Side-chain replacements in a nanobody against a Lactococcus fujiensis NAD(P)-binding protein

This site posed a mixed chemical problem: a binder had to cover a largely nonpolar helix face, satisfy the backbone of an exposed strand and accommodate several acidic side chains nearby. The target was an NAD(P)-binding domain-containing protein from Lactococcus fujiensis, possibly a single domain of it, and the binder was a nanobody (VHH). All structures and outcomes below were computed by a predictive model, and none was measured in a laboratory.

Target sequence: MKGAGMKILIVGAAGKIGRDLTQRILENTSWQLALLARNADGRIDLVSDRIQLISGDAYDPFICHVAAEGVDAVVITCQNGVILSYFLEQNVPLIAILACDVQRHEGFLQFKSAAACFDLLLENERVKYGKE

Starting nanobody: QVQLQQSGGGLVQAGGSLRLSCAASGRTFSTYSTGWFRQAPGKEREFVGGIFPIRGLITYADSVRGRFTISRDDAKATVYLQMNSLKPEDTAVYYCATLGLTRIRGINVLEIIWGQGTQVTVSS

Predicted complex (target, then binder):
């Protein structure tokens, strides 16, 4: 199957922001999703051939490293510098993390809501797939 | 179902070296990524380092960086943890791990698969 523009990893995918973002992506794009959460298969009941669940703890560097393989973006739905650091040491093209105050940083973007995060992801796709 | 068989380990004096092995059988996971963890008595299991071949990445916990080296032999489906300059605080049960794939309710789920554990004891 071809037509997937991006592959997105959502960390904390079973929480409110993760679920909201997942729904927006599934409804409005052809993107592929990797959904990381503790007990993901017991907490996420969506069925789609565009979804892969990763059941594990985001504080586990091994899980985070494997989860990031082949992704175009990582979205971290909790304000957590330790988890952020696991992805900063990798060559992930885009990293976005939840923040109370959105500020400019090198190496990652911040967002305050699922809607804002989705807008960041759409902008990234537009830049990546051309200026048409 | 992938299985991980560990070997190596044992008793060594401080400053010494050991090499642990983690052999995969069943060859059902998609990445060949392998993590090393350790658990000392009364403590939580902690990440030691991992090898991630798709990205060409090897990473280490700060406590072992420069002393431990991870390598692999693809022909033997085996990952190694070479431990040098060992200290008494490296004493622990060491586990290797990979991600296994299962299919639940029509969706692919990745979750951790553990090796059986190998005791390493470093005496002063």
């Amino acid at each position: 199957m071809k037509g997937a523009g991006m592959k997105i990893l959502i960390v904390g995918a079973a929480g409110k922001i993760g679920r909201d973002l997942t729904q927006r992506i599934l409804e409005n794009t052809s993107w592929q999703l990797a959904l990381l959460a503790r007990n993901a298969d017991g907490r996420i009941d969506l069925v789609s051939d565009r979804i892969q669940l990763i059941s594990g703890d985001a504080y586990d560097p091994f899980i985070c490293h494997v989860a990031a393989e082949g992704v175009d973006a990582v979205v971290i739905t909790c304000q957590n510098g330790v988890i952020l650091s696991y992805f900063l040491e990798q060559n992930v093209p885009l990293i976005a993390i939840l923040a109370c105050d959105v500020q400019r940083h090198e190496g990652f973007l911040q967002f305050k809501s699922a809607a804002a995060c989705f807008d960041l992801l759409l902008e990234n796709e537009r830049v990546k797939y051309g200026k048409e | 179902q992938v299985q991980l068989q560990q070997s190596g380990g044992g008793l060594v004096q401080a400053g010494g070296s050991l090499r642990l092995s983690c052999a995969a059988s069943g060859r059902t996971f998609s990445t060949y990524s392998t993590g090393w963890f350790r658990q000392a008595p009364g403590k939580e299991r902690e990440f030691v380092g991992g090898i991630f071949p798709i990205r060409g990445l090897i990473t280490y916990a700060d406590s072992v960086r420069g002393r431990f080296t991870i390598s692999r032999d693809d022909a033997k489906a085996t990952v190694y943890l070479q431990m040098n300059s060992l200290k008494p605080e490296d004493t622990a049960v060491y586990y290797c791990a990979t991600l296994g794939l299962t299919r639940i309710r029509g969706i692919n789920v990745l979750e951790i698969i553990w090796g059986q554990g190998t005791q390493v004891t470093v005496s002063s």

Residues were numbered sequentially along each chain, without an antibody numbering scheme. In the starting model, binder residues S33, F37, F47 and F52 surrounded target F62, while CDR2 reached H65 and V66 on the same helix and E69 and Q90 in loops. In CDR3, binder N108 and L110 formed backbone hydrogen bonds with the target strand at L53 and S55. Each variant was built on the current lead, initially this design, and compared with it.

1. F52->S changed a CDR2 residue whose ring lay against target F62, H65 and V66. Predicted affinity decreased sharply, and the starting design remained the current lead. The model could not place this variant on the target with confidence, so no new contacts could be assigned. Serine is small and polar, and it probably left uncovered a part of the helix that the ring had buried.

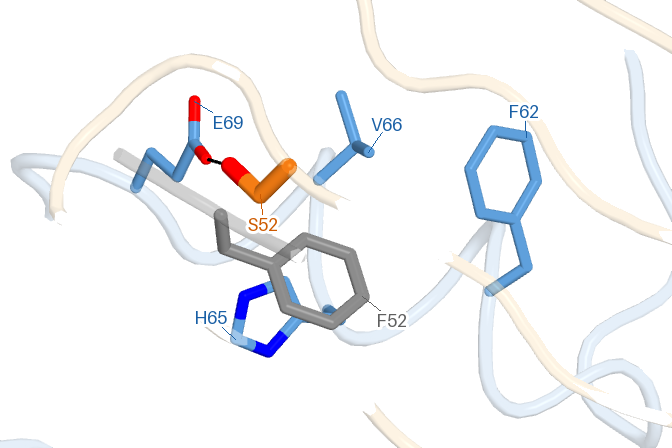
The F52->S replacement near target F62, H65, V66 and E69, with the old side chain in gray, the new one in orange and target residues in blue. Here and below, any dashes link polar atoms that lie close in one sampled model; the text follows the consensus of the predictions, so the two can differ.

2. I107->K altered a CDR3 residue that rested against I51 and L53 of the target strand. Computed binding went up, and the variant became the current lead. The lysine kept contact with L53, hydrogen-bonded to the backbone of target D41 and I44, and formed a salt bridge with D45. Binder R55 and N108 also gained hydrogen bonds, to Q90 and Q52 respectively. Lysine probably suited this position because its carbon chain could cover the strand while its polar tip reached the neighboring loop.

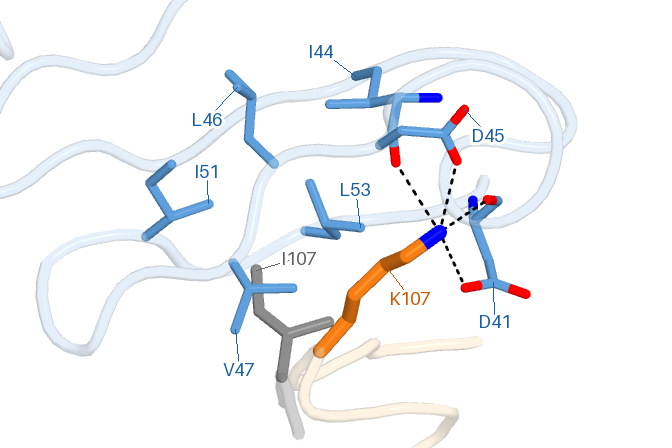
The I107->K replacement with target D41, I44, D45, I51 and L53.

3. L57->E/I112->L combined a CDR2 position touching target H65 with a CDR3 position touching I63. The variant was superior by the score and became the current lead, carrying both replacements forward along with K107. E57 added a hydrogen bond to H65, and L112 reached F62 as well as I63. Binder R55 came against H65, while L99 lost a contact with F62. Either a polar partner for the histidine or fuller coverage of the helix could have explained the gain, and the two were not separated.

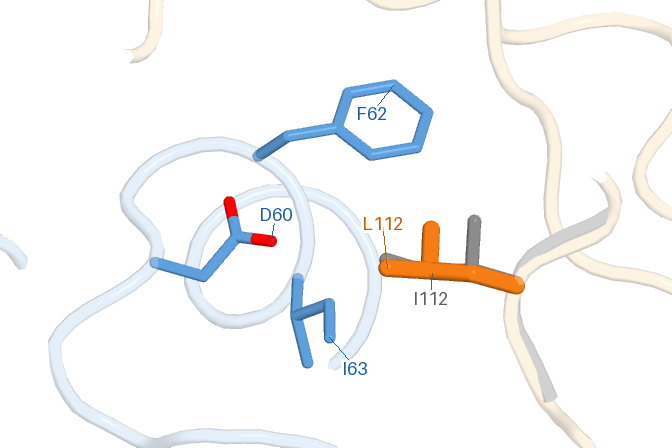
The I112->L replacement with target D60, F62 and I63.

4. G35->A/E57->Y changed a CDR1 glycine that grazed target F62 and the glutamate hydrogen-bonded to H65. Computed binding went down by a large margin, and the variant was discarded. A35 made contact with F62 and Y57 still hydrogen-bonded to H65, although binder R55 lost its contact with that histidine. These contacts did not account for so large a loss. Crowding by either larger side chain was one possibility.

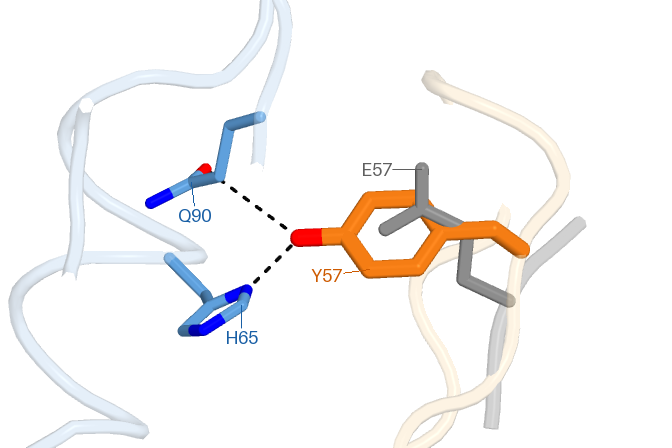
The E57->Y replacement with target H65 and Q90.

5. G106->N/E111->L involved two CDR3 residues that only brushed the target, at V47 and S55 respectively. Predicted affinity was essentially unchanged, and the current lead was retained. N106 found no consistent partner, and L111 remained marginal at S55. Binder K107 showed its salt bridge to D45, which came and went between models, but N108 lost its backbone pairing with L53. Both replaced side chains appeared too peripheral to contribute much.

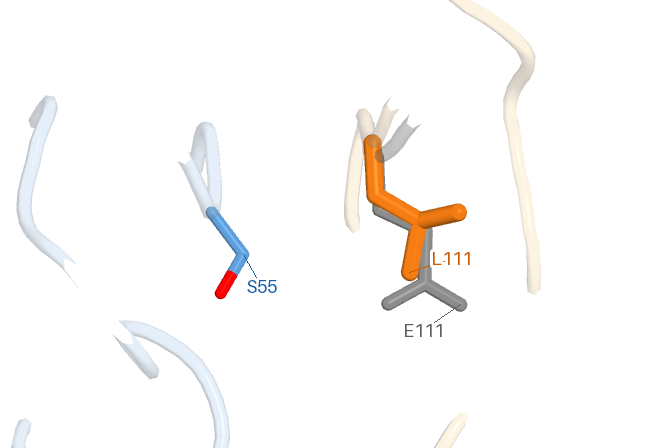
The E111->L replacement with target S55.

6. R105->V/G106->F altered adjacent CDR3 residues, each in faint contact with target V47. The variant was inferior by the score and was not kept. V105 had no persistent contact, and the F106 ring merely skimmed V47, so the added nonpolar surface was hardly used. Removing a positive charge near an acidic region, or changing the shape of the loop, may have been responsible, but the contacts did not identify a cause.

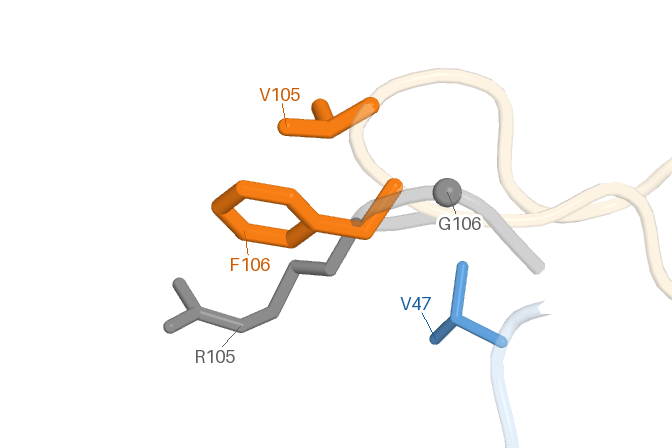
The R105->V and G106->F replacements with target V47.

7. F52->L/R55->M changed two CDR2 residues: the ring over target F62, H65 and V66, and an arginine that lay along H65 and E69 and hydrogen-bonded to Q90. Predicted affinity decreased greatly, leaving the current lead in place. L52 touched H65 and E69 but no longer F62 or V66, and M55 kept only a slight contact with E69. Binder S33 also lost F62, and E57 lost its hydrogen bond to H65. The result was consistent with a need for a ring at position 52, although the missing arginine could have contributed.

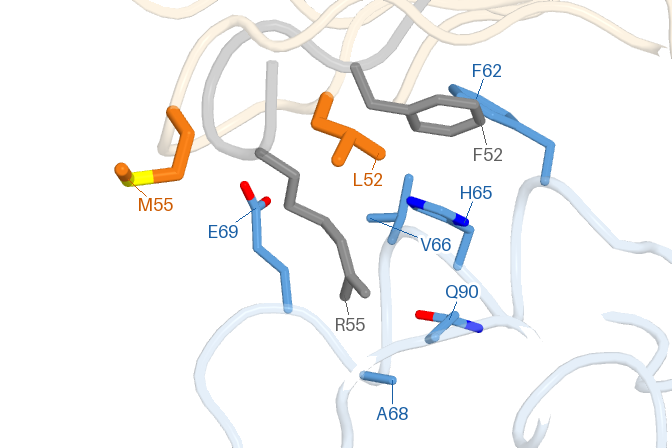
The F52->L and R55->M replacements with target F62, H65, V66, E69 and Q90.

8. L99->D placed a carboxylate at a CDR3 position that touched target V66. Computed binding held about level, and the replacement was not adopted. D99 still contacted V66, while binder L110 gained V66 and lost Q52. Since a short, charged residue served about as well as leucine, this position was probably not deeply buried.

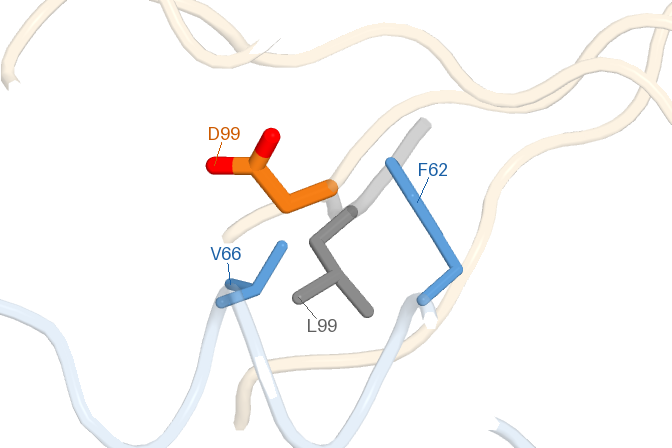
The L99->D replacement with target F62 and V66.

9. F52->Y/K107->Q modified the ring over target F62, H65 and V66 and the lysine that touched L53 and hydrogen-bonded to the D41 backbone. The variant was comparable by the score, so the current lead stood. Y52 preserved the helix contacts, and Q107 stayed on L53 while hydrogen-bonding to the backbone of I44 and L46. Unless opposing effects cancelled, this suggested that position 52 accepted a hydroxyl on its ring and that position 107 needed a long hydrogen-bond donor more than a charge.

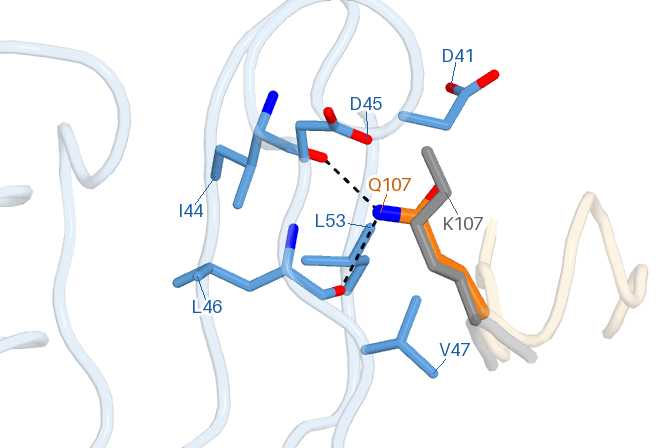
The K107->Q replacement with target D41, I44, L46 and L53.

10. S33->D/R55->Y changed a CDR1 serine beside target F62 and the arginine contacting H65, E69 and Q90. Predicted affinity showed no clear change, and neither replacement was carried forward. D33 touched F62 and V66 but sat close to the like charge of E69. Y55 lay against E69 and G70, without the bond to Q90. New surface contact may have offset the less favorable electrostatics, and arginine was evidently not indispensable in this combination.

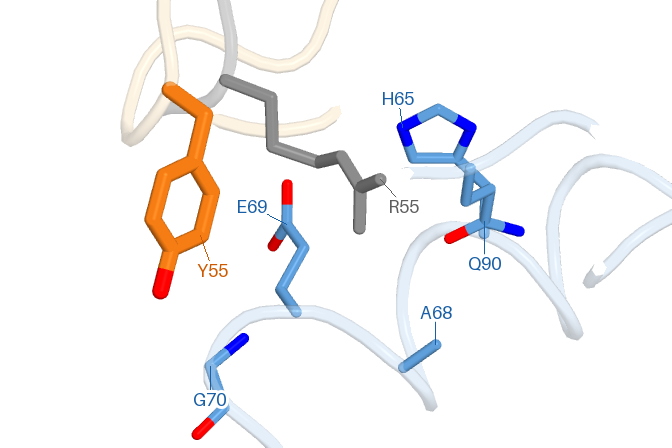
The R55->Y replacement with target H65, E69, G70 and Q90.

11. R55->L/L99->I replaced the same arginine, with its contacts to target H65, E69 and Q90, together with the leucine on V66. Computed binding went down, and the variant was set aside. L55 retained only E69, whereas I99 touched both F62 and V66, and binder L110 lost Q52. A shorter, wholly nonpolar residue at position 55 plausibly suited these polar neighbors poorly, although an effect of the isoleucine could not be excluded.

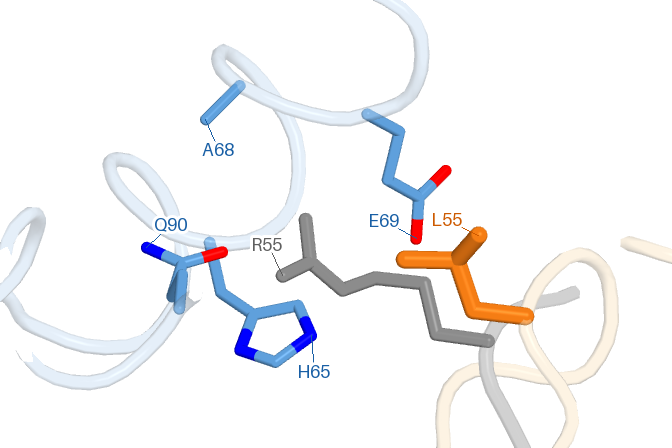
The R55->L replacement with target H65, E69 and Q90.

12. L99->Y/V109->F enlarged two CDR3 residues, the first touching target V66 and the second D41 and L53. The variant was far inferior by the score and was dropped. Both rings kept those partners, and F109 added a hydrogen bond involving the backbone with Q52. Elsewhere, binder S33 bonded to E69, and R103 and K107 formed salt bridges with D49 and D45, while R55 lost H65. The mostly added contacts did not explain the loss, though one or both rings may have been too bulky.

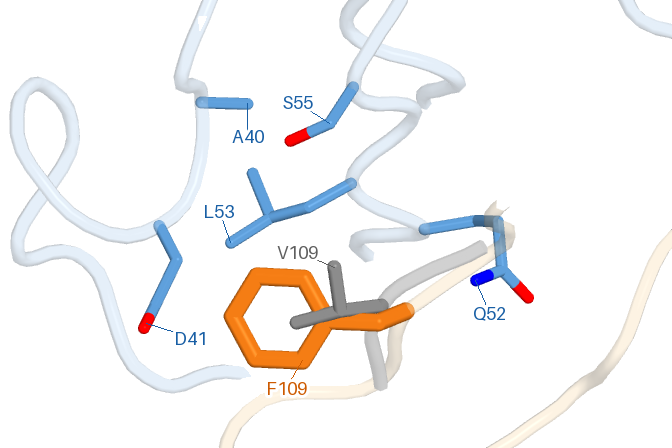
The V109->F replacement with target D41, Q52, L53 and S55.

13. R55->S/K107->W exchanged two basic residues, the arginine at target H65, E69 and Q90 and the lysine at D41 and L53. Predicted affinity decreased, and the current lead was unchanged. S55 made only a hydrogen bond to E69. W107 spread across L46, V47, I51 and L53 but gave up the bond to D41, and binder N108 lost its backbone pairing with L53. The broader nonpolar contact apparently failed to compensate for what was lost at one or both positions.

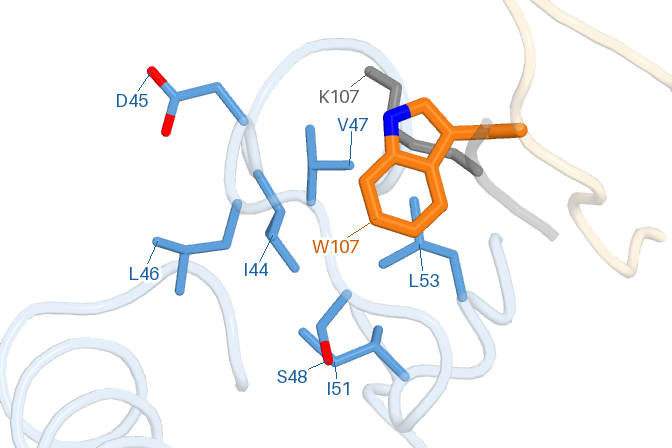
The K107->W replacement with target L46, V47, I51 and L53.

14. F52->S/I104->T changed the ring covering target F62, H65 and V66 and a CDR3 isoleucine touching D41. Computed binding went down steeply, and the variant was not retained. T104 still touched D41, but S52 left the helix face and hydrogen-bonded to E69, as did binder S33. Binder S33, F37 and F47 lost contacts with F62, D60 and P61 respectively, suggesting that the nanobody had shifted. F52->S had caused a large predicted loss by itself in variant 1, making it the likelier cause.

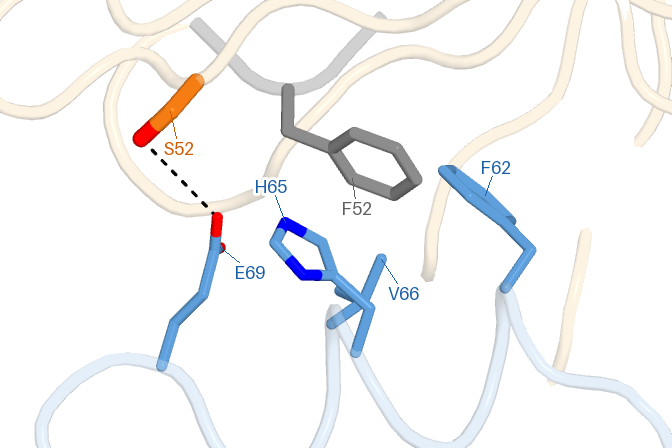
The F52->S replacement with target F62, H65, V66 and E69.

15. F52->Y/L99->E altered the ring over target F62, H65 and V66 and the leucine that also touched V66. Predicted affinity increased, and the variant became the current lead. Y52 lay against F62 and H65, while E99 maintained the contact with V66. Binder E111 gained contact with S55, and L110 lost Q52. Related replacements in variants 8 and 9 had made little difference, and these modest shifts did not clearly explain the gain, so neither replacement could be credited alone.

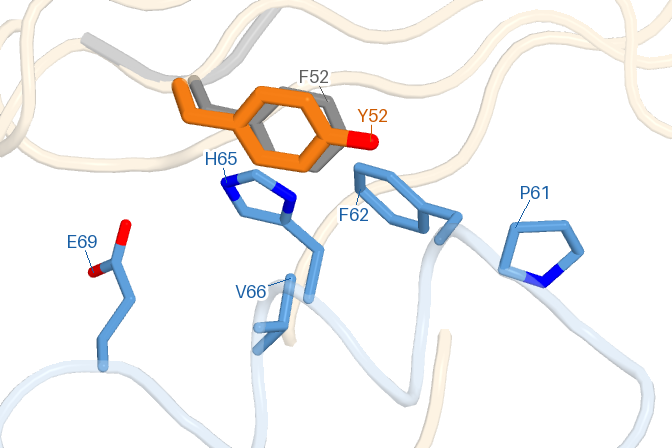
The F52->Y replacement with target F62, H65 and V66.

Variant 15 was the best design overall. It carried F52->Y/L57->E/L99->E/I107->K/I112->L, had a confidently modelled interface and was far superior to the starting nanobody by the score.

Final nanobody: QVQLQQSGGGLVQAGGSLRLSCAASGRTFSTYSTGWFRQAPGKEREFVGGIYPIRGEITYADSVRGRFTISRDDAKATVYLQMNSLKPEDTAVYYCATEGLTRIRGKNVLELIWGQGTQVTVSS

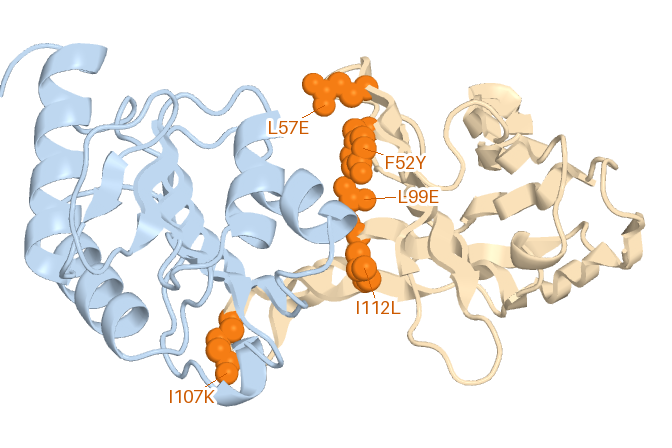
The whole final complex, with the target in pale blue, the binder in pale orange and side chains that differ from the start as orange spheres.

The predictions favored a binder that held both the helix and the strand of this target. On the helix, the clearest preference was for phenylalanine or tyrosine at binder position 52, covering target F62 and H65. F37, F47 and L112 completed the nonpolar surround of F62, and glutamate at position 57 supplied a hydrogen bond to H65. Position 55 fared best with a large side chain bearing a polar group, with arginine reaching target H65, E69 and Q90 in the final model. Position 99 tolerated an acidic residue beside V66.

Along the strand, the favored design kept the backbone pairing of binder N108 and L110 with target L53 and S55. Position 107 suited a long, flexible hydrogen-bond donor, particularly lysine, that could cross L53 and reach the loop around D45. The predictions argued most directly against serine at position 52. With less certainty, because the replacements came in pairs, they also disfavored leucine there, small or aliphatic residues at 55, nonpolar residues at 105 and 106 together, and added bulk at 35, 57, 99, 107 or 109, even where that bulk created new contacts.